Mutating a minibinder against a PTS lactose/cellobiose transporter subunit IIA

Target sequence, from Coriobacteriales: MDEDEISAVAMKVILNAGDARNCLDEATAKLEAFDFDGVEKALEEADQKILLAHNAQTGMIQRQAAGEKFEYSLLLVHAQDTLMTIDAELHLFKRLVPVFKALKAQN

Starting binder, 88 residues: DDDDDDDDDDDRILRALSSSLVDVIALALFRAIRSFILYIQQIIKDIKDDDDDDDDDEEEEEEVEELENIINALQIIQLIIDNYAYYN

In silico complex, binder last:
Amino acid sequence: MDEDEISAVAMKVILNAGDARNCLDEATAKLEAFDFDGVEKALEEADQKILLAHNAQTGMIQRQAAGEKFEYSLLLVHAQDTLMTIDAELHLFKRLVPVFKALKAQN
Amino acid sequence: DDDDDDDDDDDRILRALSSSLVDVIALALFRAIRSFILYIQQIIKDIKDDDDDDDDDEEEEEEVEELENIINALQIIQLIIDNYAYYN
Repeated sequence: MDEDEISAVAMKVILNAGDARNCLDEATAKLEAFDFDGVEKALEEADQKILLAHNAQTGMIQRQAAGEKFEYSLLLVHAQDTLMTIDAELHLFKRLVPVFKALKAQN
Repeated sequence: DDDDDDDDDDDRILRALSSSLVDVIALALFRAIRSFILYIQQIIKDIKDDDDDDDDDEEEEEEVEELENIINALQIIQLIIDNYAYYN
């Protein structure tokens, strides 16, 4: 893989992961209003963006594992860390939604 | 008088956070493996840059190929970690 191809994948990962984080900001605003249907919709949009970023990363790693030579860049390292961090944030958010639903139902 | 309502809510939150611990561990392992790959790539660069003895070119190529095979195996492990984290 040449440098331009790696940078294009890294940017695709960064941009889609960033879009997912914007969806999480929207989900947070919906949760503050106790709009759980709005939370679910925002999280589904975040899932779609994470899927695009994940597929780009997985496709690149698969080519590298098959023997295509590559060189890490700071952009690629940042892209991988950003995706996995935002994906972890998404998973935690999803697990907390039922807790907040239960707490709201007690009141 | 035993007030357990606060304890139950804390348990729910702690269980949710504990269930996300897998994602934190997966990220740490993915980053550790990436650091090993970078280290091995630097060894490969050092072998190629410190070529003062042309008589050993075939032995150097075998060493580089072995190191590249190790990188590829590490990347397969990264794929496993990445898929486990994404789907859990």

The site on this IIA subunit was mostly helical, and the binder met it with two helices. Binder helix 1 ran from target Val99, past target Arg95, His91, Met84 and Asp81, to a target loop carrying Tyr72. Helix 2 ran back from target Lys69, over target Ala65, Gln64 and Ile61, to target Thr58, Gln57 and His54. The surface thus mixed nonpolar patches with charges and hydrogen-bonding groups.

Nothing here was measured: all structures and outcomes came from a prediction model. Each mutant was made from, and compared with, the best binder so far, called the template.

1. Bearing S20T, the binder was predicted to bind more strongly. Ser20, on binder helix 1, had grazed target Leu92 and Arg95, whereas threonine grazed only Leu92, and binder Asp23 lost its salt bridge to target Arg95. Threonine adds a methyl group while keeping the hydroxyl, but the contacts did not explain the gain. This mutant became the template.

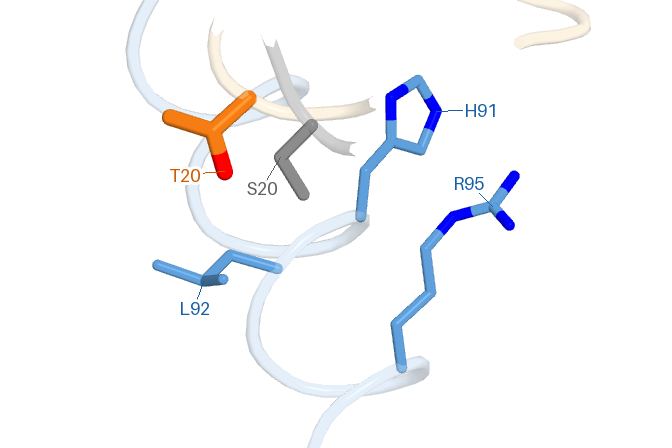
S20T, with the old side chain in gray, the new one in orange, and target His91, Leu92 and Arg95 in blue. Only one of the repeated predictions is pictured each time, with dashes for its possible hydrogen bonds; the discussion ignores those that don't recur across predictions.

2. The model said that A85H greatly weakened the interface. Ala85, on binder helix 2, had lightly touched target Met84, Asp87 and His91. Histidine formed a hydrogen bond to that aspartate, and binder Asp23 regained its salt bridge. However, Asp23 stopped packing against target Ala88, and binder Tyr86 and Asn88 lost their backbone hydrogen bonds to target His91 and Arg95. In this setting, fitting the ring may have displaced the binder's C-terminal end. The template was kept.

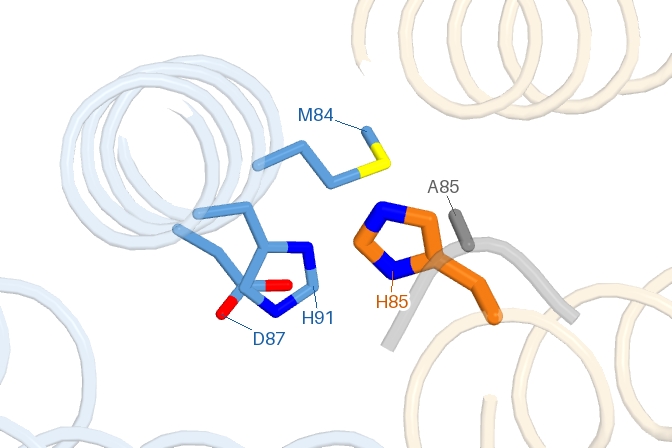
A85H beside target Met84, Asp87 and His91.

3. The model's output for D9P+Q75F was much improved binding. On binder helix 2, Phe75 kept the glutamine's packing against target Gln64 and Ala65, but gave up hydrogen bonds to both and contact with target Phe70. On helix 1, Pro9 lost the aspartate's hydrogen bond to target Gln106. Binder Asp82 gained packing against target Ile61, while binder Asn72 eased away from target Ala65. A phenyl ring is cheaper to remove from water than an amide, which may have helped, but neither mutation was tested alone. Both were carried forward.

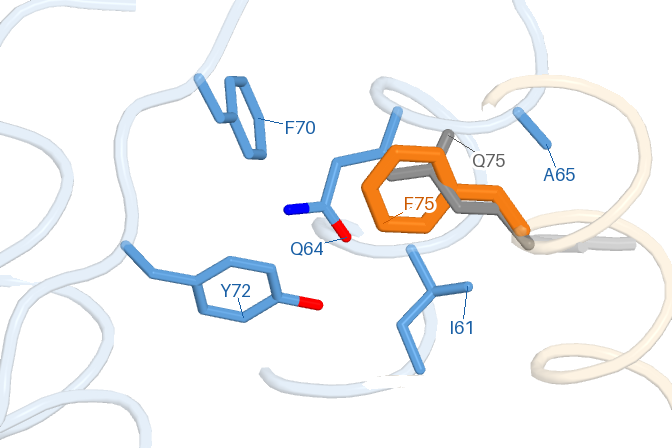
Q75F among target Ile61, Gln64, Ala65, Phe70 and Tyr72.

4. Under L27I+E68D+N72K+A85H, predicted affinity went up. On binder helix 1, Ile27 kept the leucine's contact with target Met84 and added target Thr85. On helix 2, Asp68 preserved the salt bridge to target Lys69, and Lys72 settled against target Gly67. Binder His85 now packed against target Met84 and Ala88 and hydrogen-bonded to the Met84 backbone, while binder Pro9 reached target Leu103. The histidine that had hurt alone sat differently here, suggesting that its effect depended on the accompanying mutations. All four entered the template.

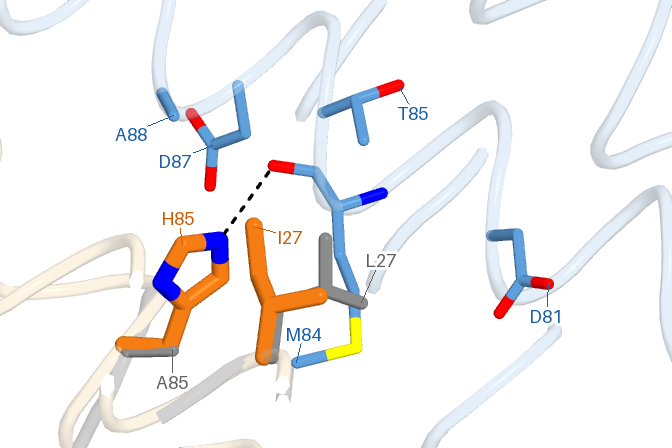
A85H and L27I with target Asp81, Met84, Thr85, Asp87 and Ala88.

5. Bearing I13L+S19K+F36R+D82S, the binder was predicted to bind with about the same strength. Binder Leu13 sat more loosely on target Val99 than isoleucine had, and Lys19 lay against target Arg95 without the serine's hydrogen bond. Binder Ser82 kept the bond to target Gln57 but lost target Thr58 and Ile61, while position 36 had no lasting contact either way. The restored salt bridge of binder Asp23 and new packing of binder Leu79 against target Thr58 may have compensated. None of the mutations was retained.

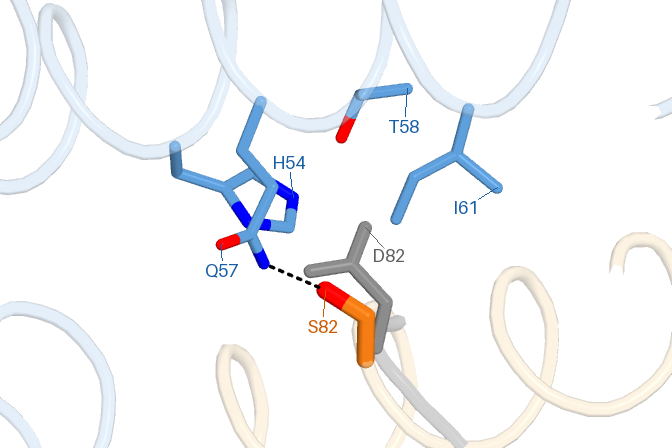
D82S facing target His54, Gln57, Thr58 and Ile61.

6. According to the model, I13L+L38I left the interface about as strong as before. Both mutations moved a side-chain branch on binder helix 1. Leu13 only brushed target Leu96 and Val99, and Ile38 rested on target Tyr72 as leucine had. Either isomer seemed acceptable at these positions, and the template stood.

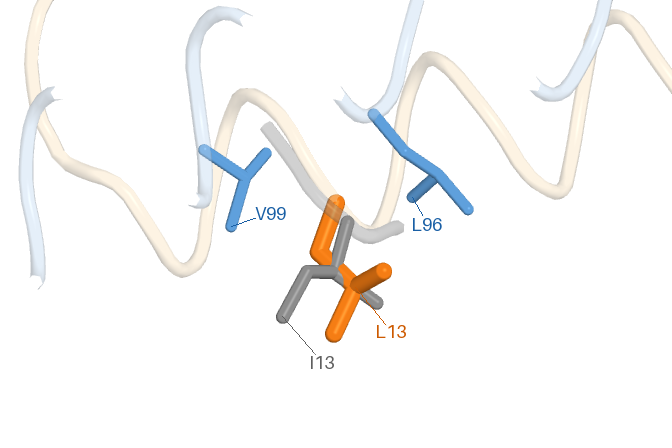
I13L near target Leu96 and Val99.

7. For S19R, the model returned essentially unaltered binding. Binder Ser19 had hydrogen-bonded to target Arg95. Arginine kept the packing there but replaced the bond with a close approach of two positive charges. Elsewhere, binder Arg34 gained a hydrogen bond to the backbone of target Val77, and binder Pro9 left target Leu103. Water may have screened the repulsion. The mutation was not kept.

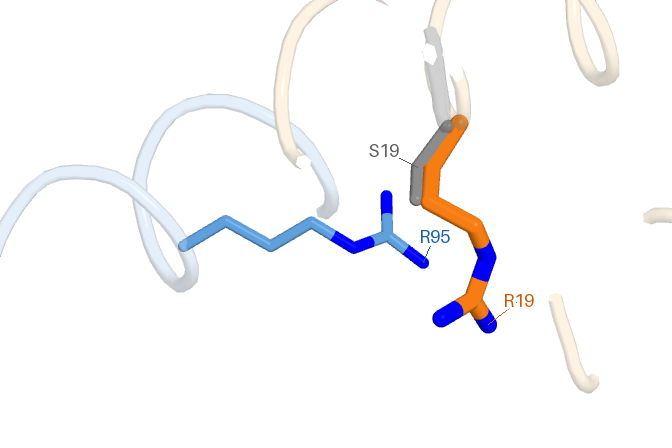
S19R next to target Arg95.

8. Under D11G+D49E+F75A+H85S, computed affinity fell sharply. Binder positions 11 and 49 had no stable target contact before or after. Ala75 still met target Gln64 and Ala65 but not target Tyr72, which the template's phenylalanine reached. Ser85 lost the histidine's hold on target Met84 and Ala88. Binder Asp23, Ile27 and Arg34 also lost some packing, and new contacts from binder Arg34, Gln41 and Ile71 did not make up for it. Shrinking two interface rings was the likely cause, though their shares could not be separated. The template was unchanged.

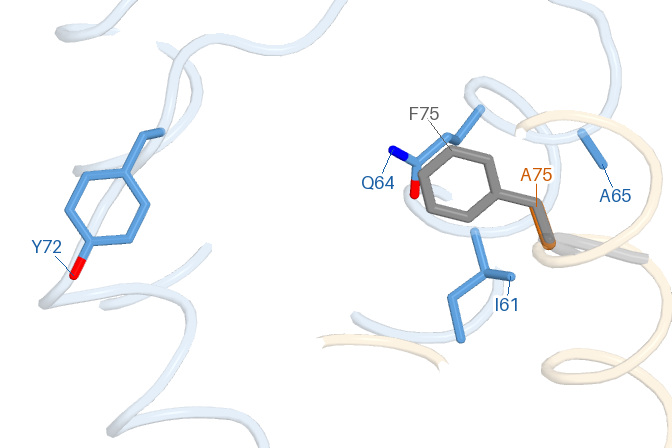
F75A with target Ile61, Gln64, Ala65 and Tyr72.

9. With R12L, the binder was expected to bind about as strongly as the template. Arg12, on binder helix 1, had leaned on target Val99. Leucine covered target Pro98 as well, and binder Pro9 picked up target Ala102. A nonpolar side chain suits this patch, yet the extra packing brought no clear benefit, and the mutation was set aside.

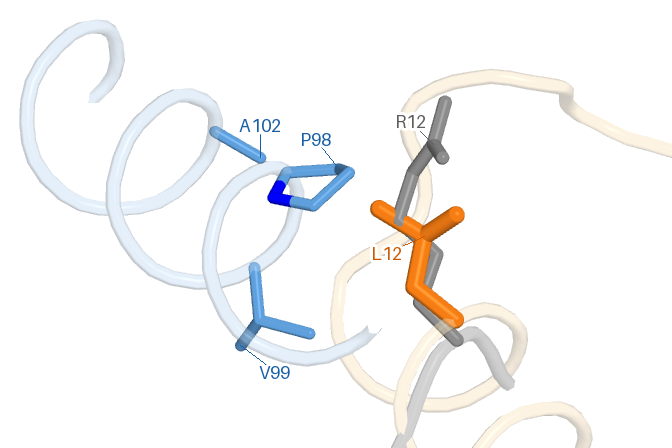
R12L beside target Pro98, Val99 and Ala102.

10. The model indicated that S19R+I40L left the strength of the interface intact. Binder Arg19 again lay against the like charge of target Arg95, without the serine's hydrogen bond. Position 40, on the same binder helix, made no persistent target contact as isoleucine or leucine. Neither mutation was carried forward.

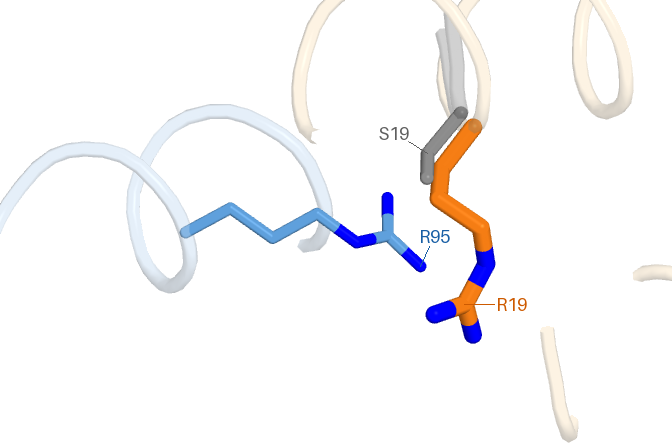
S19R and the side chain of target Arg95.

11. The output for I13L alone was little change in predicted binding. Packing against target Val99 again loosened to a glancing touch on target Leu96 and Val99, while binder Pro9 gained target Ala102. With no other mutation to mask it, this suggested that a snug fit at binder position 13 contributed little. The template kept isoleucine.

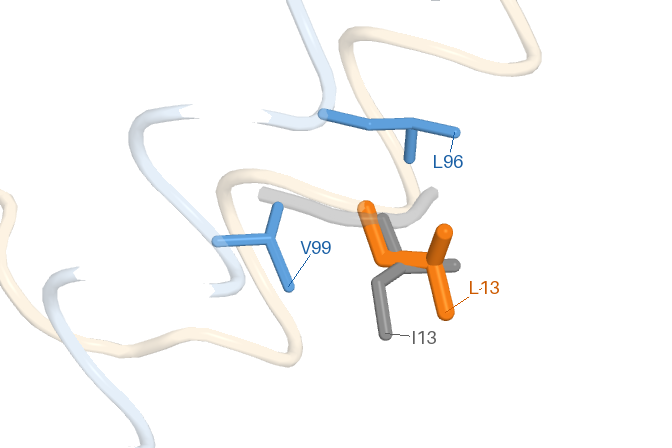
I13L alongside target Leu96 and Val99.

12. Under R31L+R34Y+L38K+Q78L, modelled affinity went down. Binder Arg31 and Arg34 had both formed salt bridges to target Asp81, and both bridges vanished. Tyr34 kept target Val77 but lost target Tyr72 and the hydrogen bond to target Gln80. Binder Lys38 added hydrogen bonds to target Gln64 and the backbone of target Phe70, while position 78 stayed marginal. Binder Pro9, Ile27 and Lys72 also lost packing. Covering a carboxylate with Leu31 while removing its positive partners was a plausible cost, although no mutation was isolated. The template stayed.

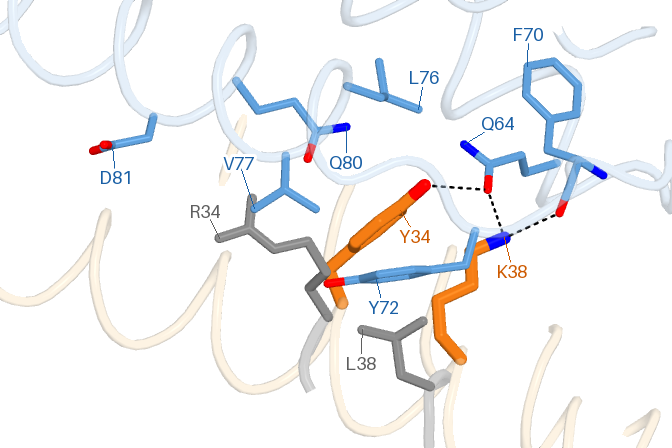
R34Y and L38K among target Gln64, Phe70, Tyr72, Val77, Gln80 and Asp81.

13. Carrying D82S alone, the binder had about the same predicted binding strength. The shorter side chain on helix 2 held its hydrogen bond to target Gln57 but released target Thr58 and Ile61. Its neighbors may have filled in: binder Leu79 met target Thr58, binder Asn83 bonded to target His54, and binder Lys72 met target Ala65. Aspartate remained in the template.

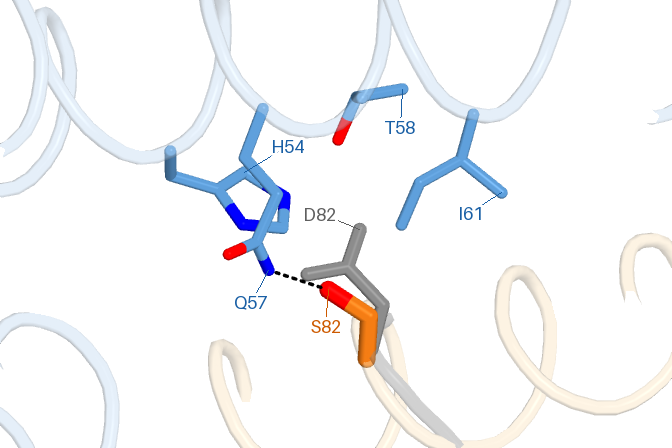
D82S with target His54, Gln57, Thr58 and Ile61.

14. In the model, P9V neither strengthened nor weakened the interface appreciably. Valine, early in binder helix 1, rested against target Leu103 just as proline had. Both are compact and nonpolar, which probably made them interchangeable here. Proline was retained.

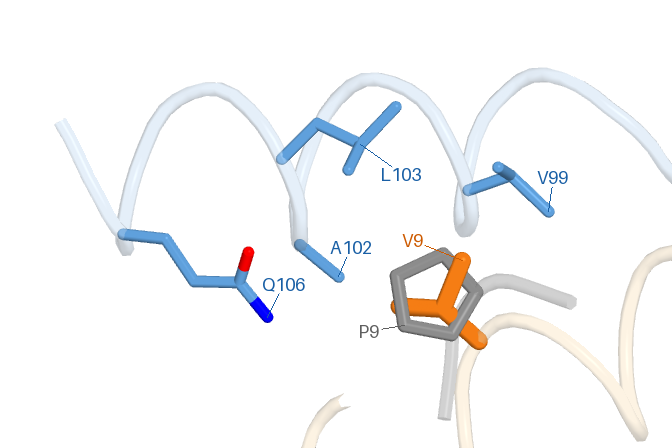
P9V near target Val99, Ala102, Leu103 and Gln106.

15. For R12L+S19R, the model reported binding much as before. Binder Leu12 spread onto target Pro98, and Arg19 sat close to the positive charge of target Arg95. Binder Thr20 gained packing against target Leu92 and a hydrogen bond to target Arg95, which also paired with binder Asp23 again. Two individually neutral mutations thus stayed neutral together despite the added contacts, and neither was adopted.

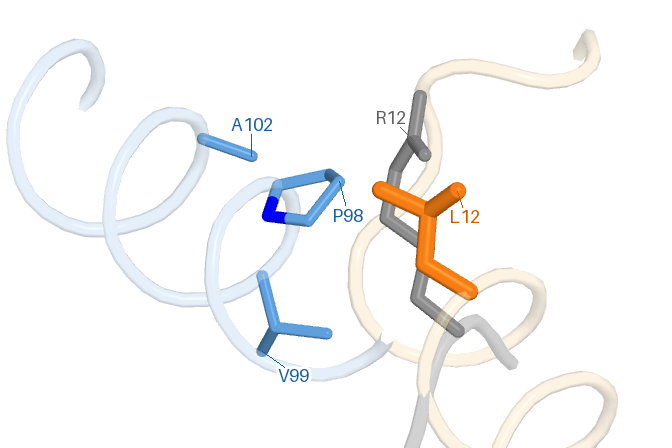
R12L facing target Pro98, Val99 and Ala102.

16. Under N83E, predicted affinity held steady. Asn83, on binder helix 2, had no regular target partner, and the longer glutamate only skimmed target His54 and Thr58. Binder Pro9 slipped off target Leu103. The new charge probably lay too far toward the rim to matter, and the template was kept.

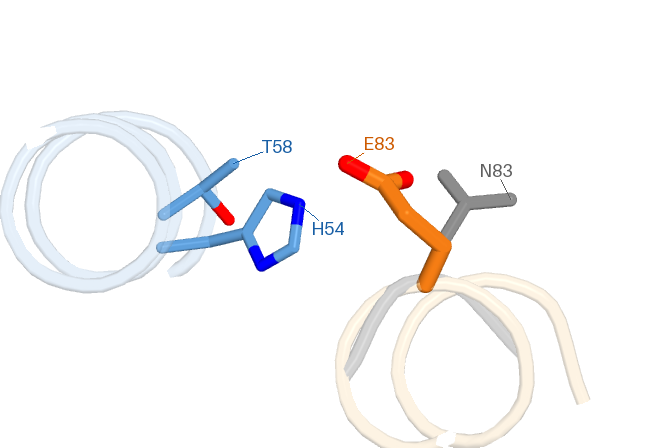
N83E near target His54 and Thr58.

17. Bearing L29A, the binder was computed to bind with essentially unchanged strength. Neither leucine nor alanine at this helix 1 position made sustained contact with the target, and alanine suits a helix, so the trimming presumably disturbed little. It was not carried forward.

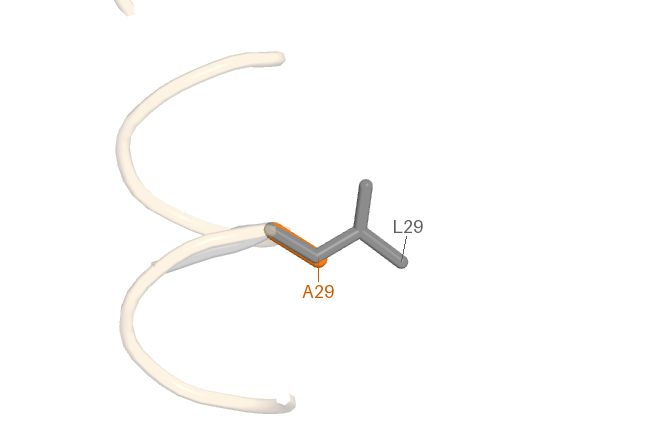
L29A on the binder, with no target residue near enough to be drawn.

18. The model said that R34L+K72F+F75Y+L79I severely weakened the interface. It could not place this mutant reliably, so the new contacts were unknown. In the template, binder Arg34 had engaged target Tyr72, Val77, Gln80 and Asp81, while binder Lys72, Phe75 and Leu79 had lined the target stretch from Ile61 to Tyr72. Leucine cannot supply arginine's polar bonds, a loss shared with mutant 12, but any of the four mutations could have contributed. The template stood.

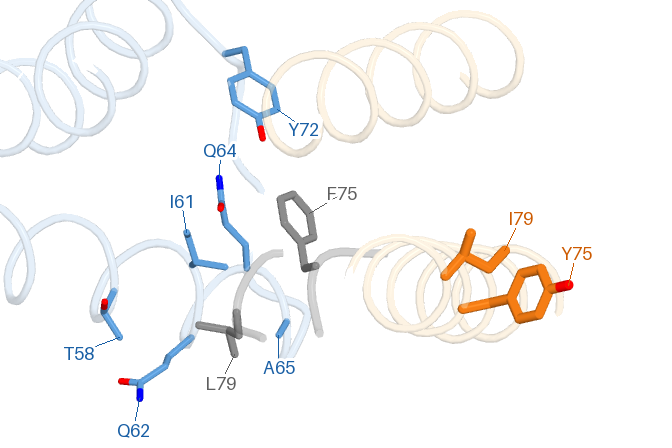
F75Y and L79I, laid onto the template's pose, with target Thr58, Ile61, Gln62, Gln64, Ala65 and Tyr72.

The best design overall was mutant 4, which differed from the start by D9P+S20T+L27I+E68D+N72K+Q75F+A85H. It was predicted to bind far better than the starting binder, and its interface was modelled with confidence.

Final binder sequence: DDDDDDDDPDDRILRALSSTLVDVIAIALFRAIRSFILYIQQIIKDIKDDDDDDDDDEEEEEEVEELDNIIKALFIIQLIIDNYHYYN

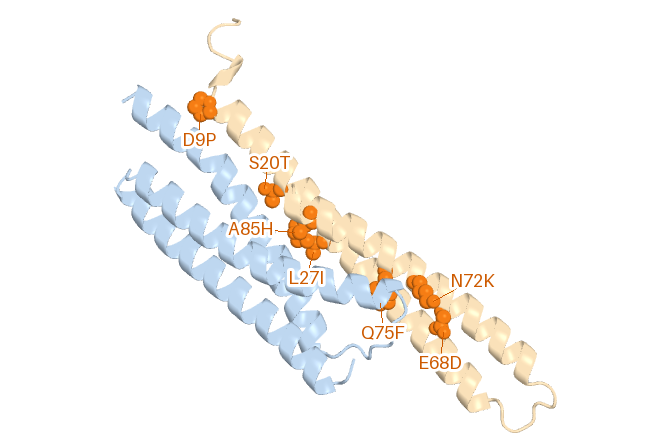
The whole final complex, with the target in pale blue, the binder in pale orange and the side chains that differ from the start as orange spheres.

On binder helix 1, the predictions favored nonpolar Ile27 and Phe30 around target Met84, with arginines at 31 and 34 paired to target Asp81. Threonine was preferred to serine at 20, for no evident structural reason. On helix 2, they favored phenylalanine at 75, against target Gln64, Ala65 and Tyr72, with binder Leu79 over target Ile61 and an acidic residue at 68 facing target Lys69. Apart from Thr20, the evidence for these choices came from grouped mutations or contacts alone. Binder Asp23, Phe30 and Tyr86 also carried the modelled interface but were never varied.

The predictions disfavored mutants that removed Arg34 or shrank the rings at binder positions 75 and 85. Histidine at 85 was harmful when introduced alone, and was favored only in company, where it lay against target Met84 and Ala88. The alternatives tried on the best design at binder positions 9, 12, 13, 19, 29, 82 and 83 made little difference, and extra packing near target Pro98 and Ala102 brought no predicted gain.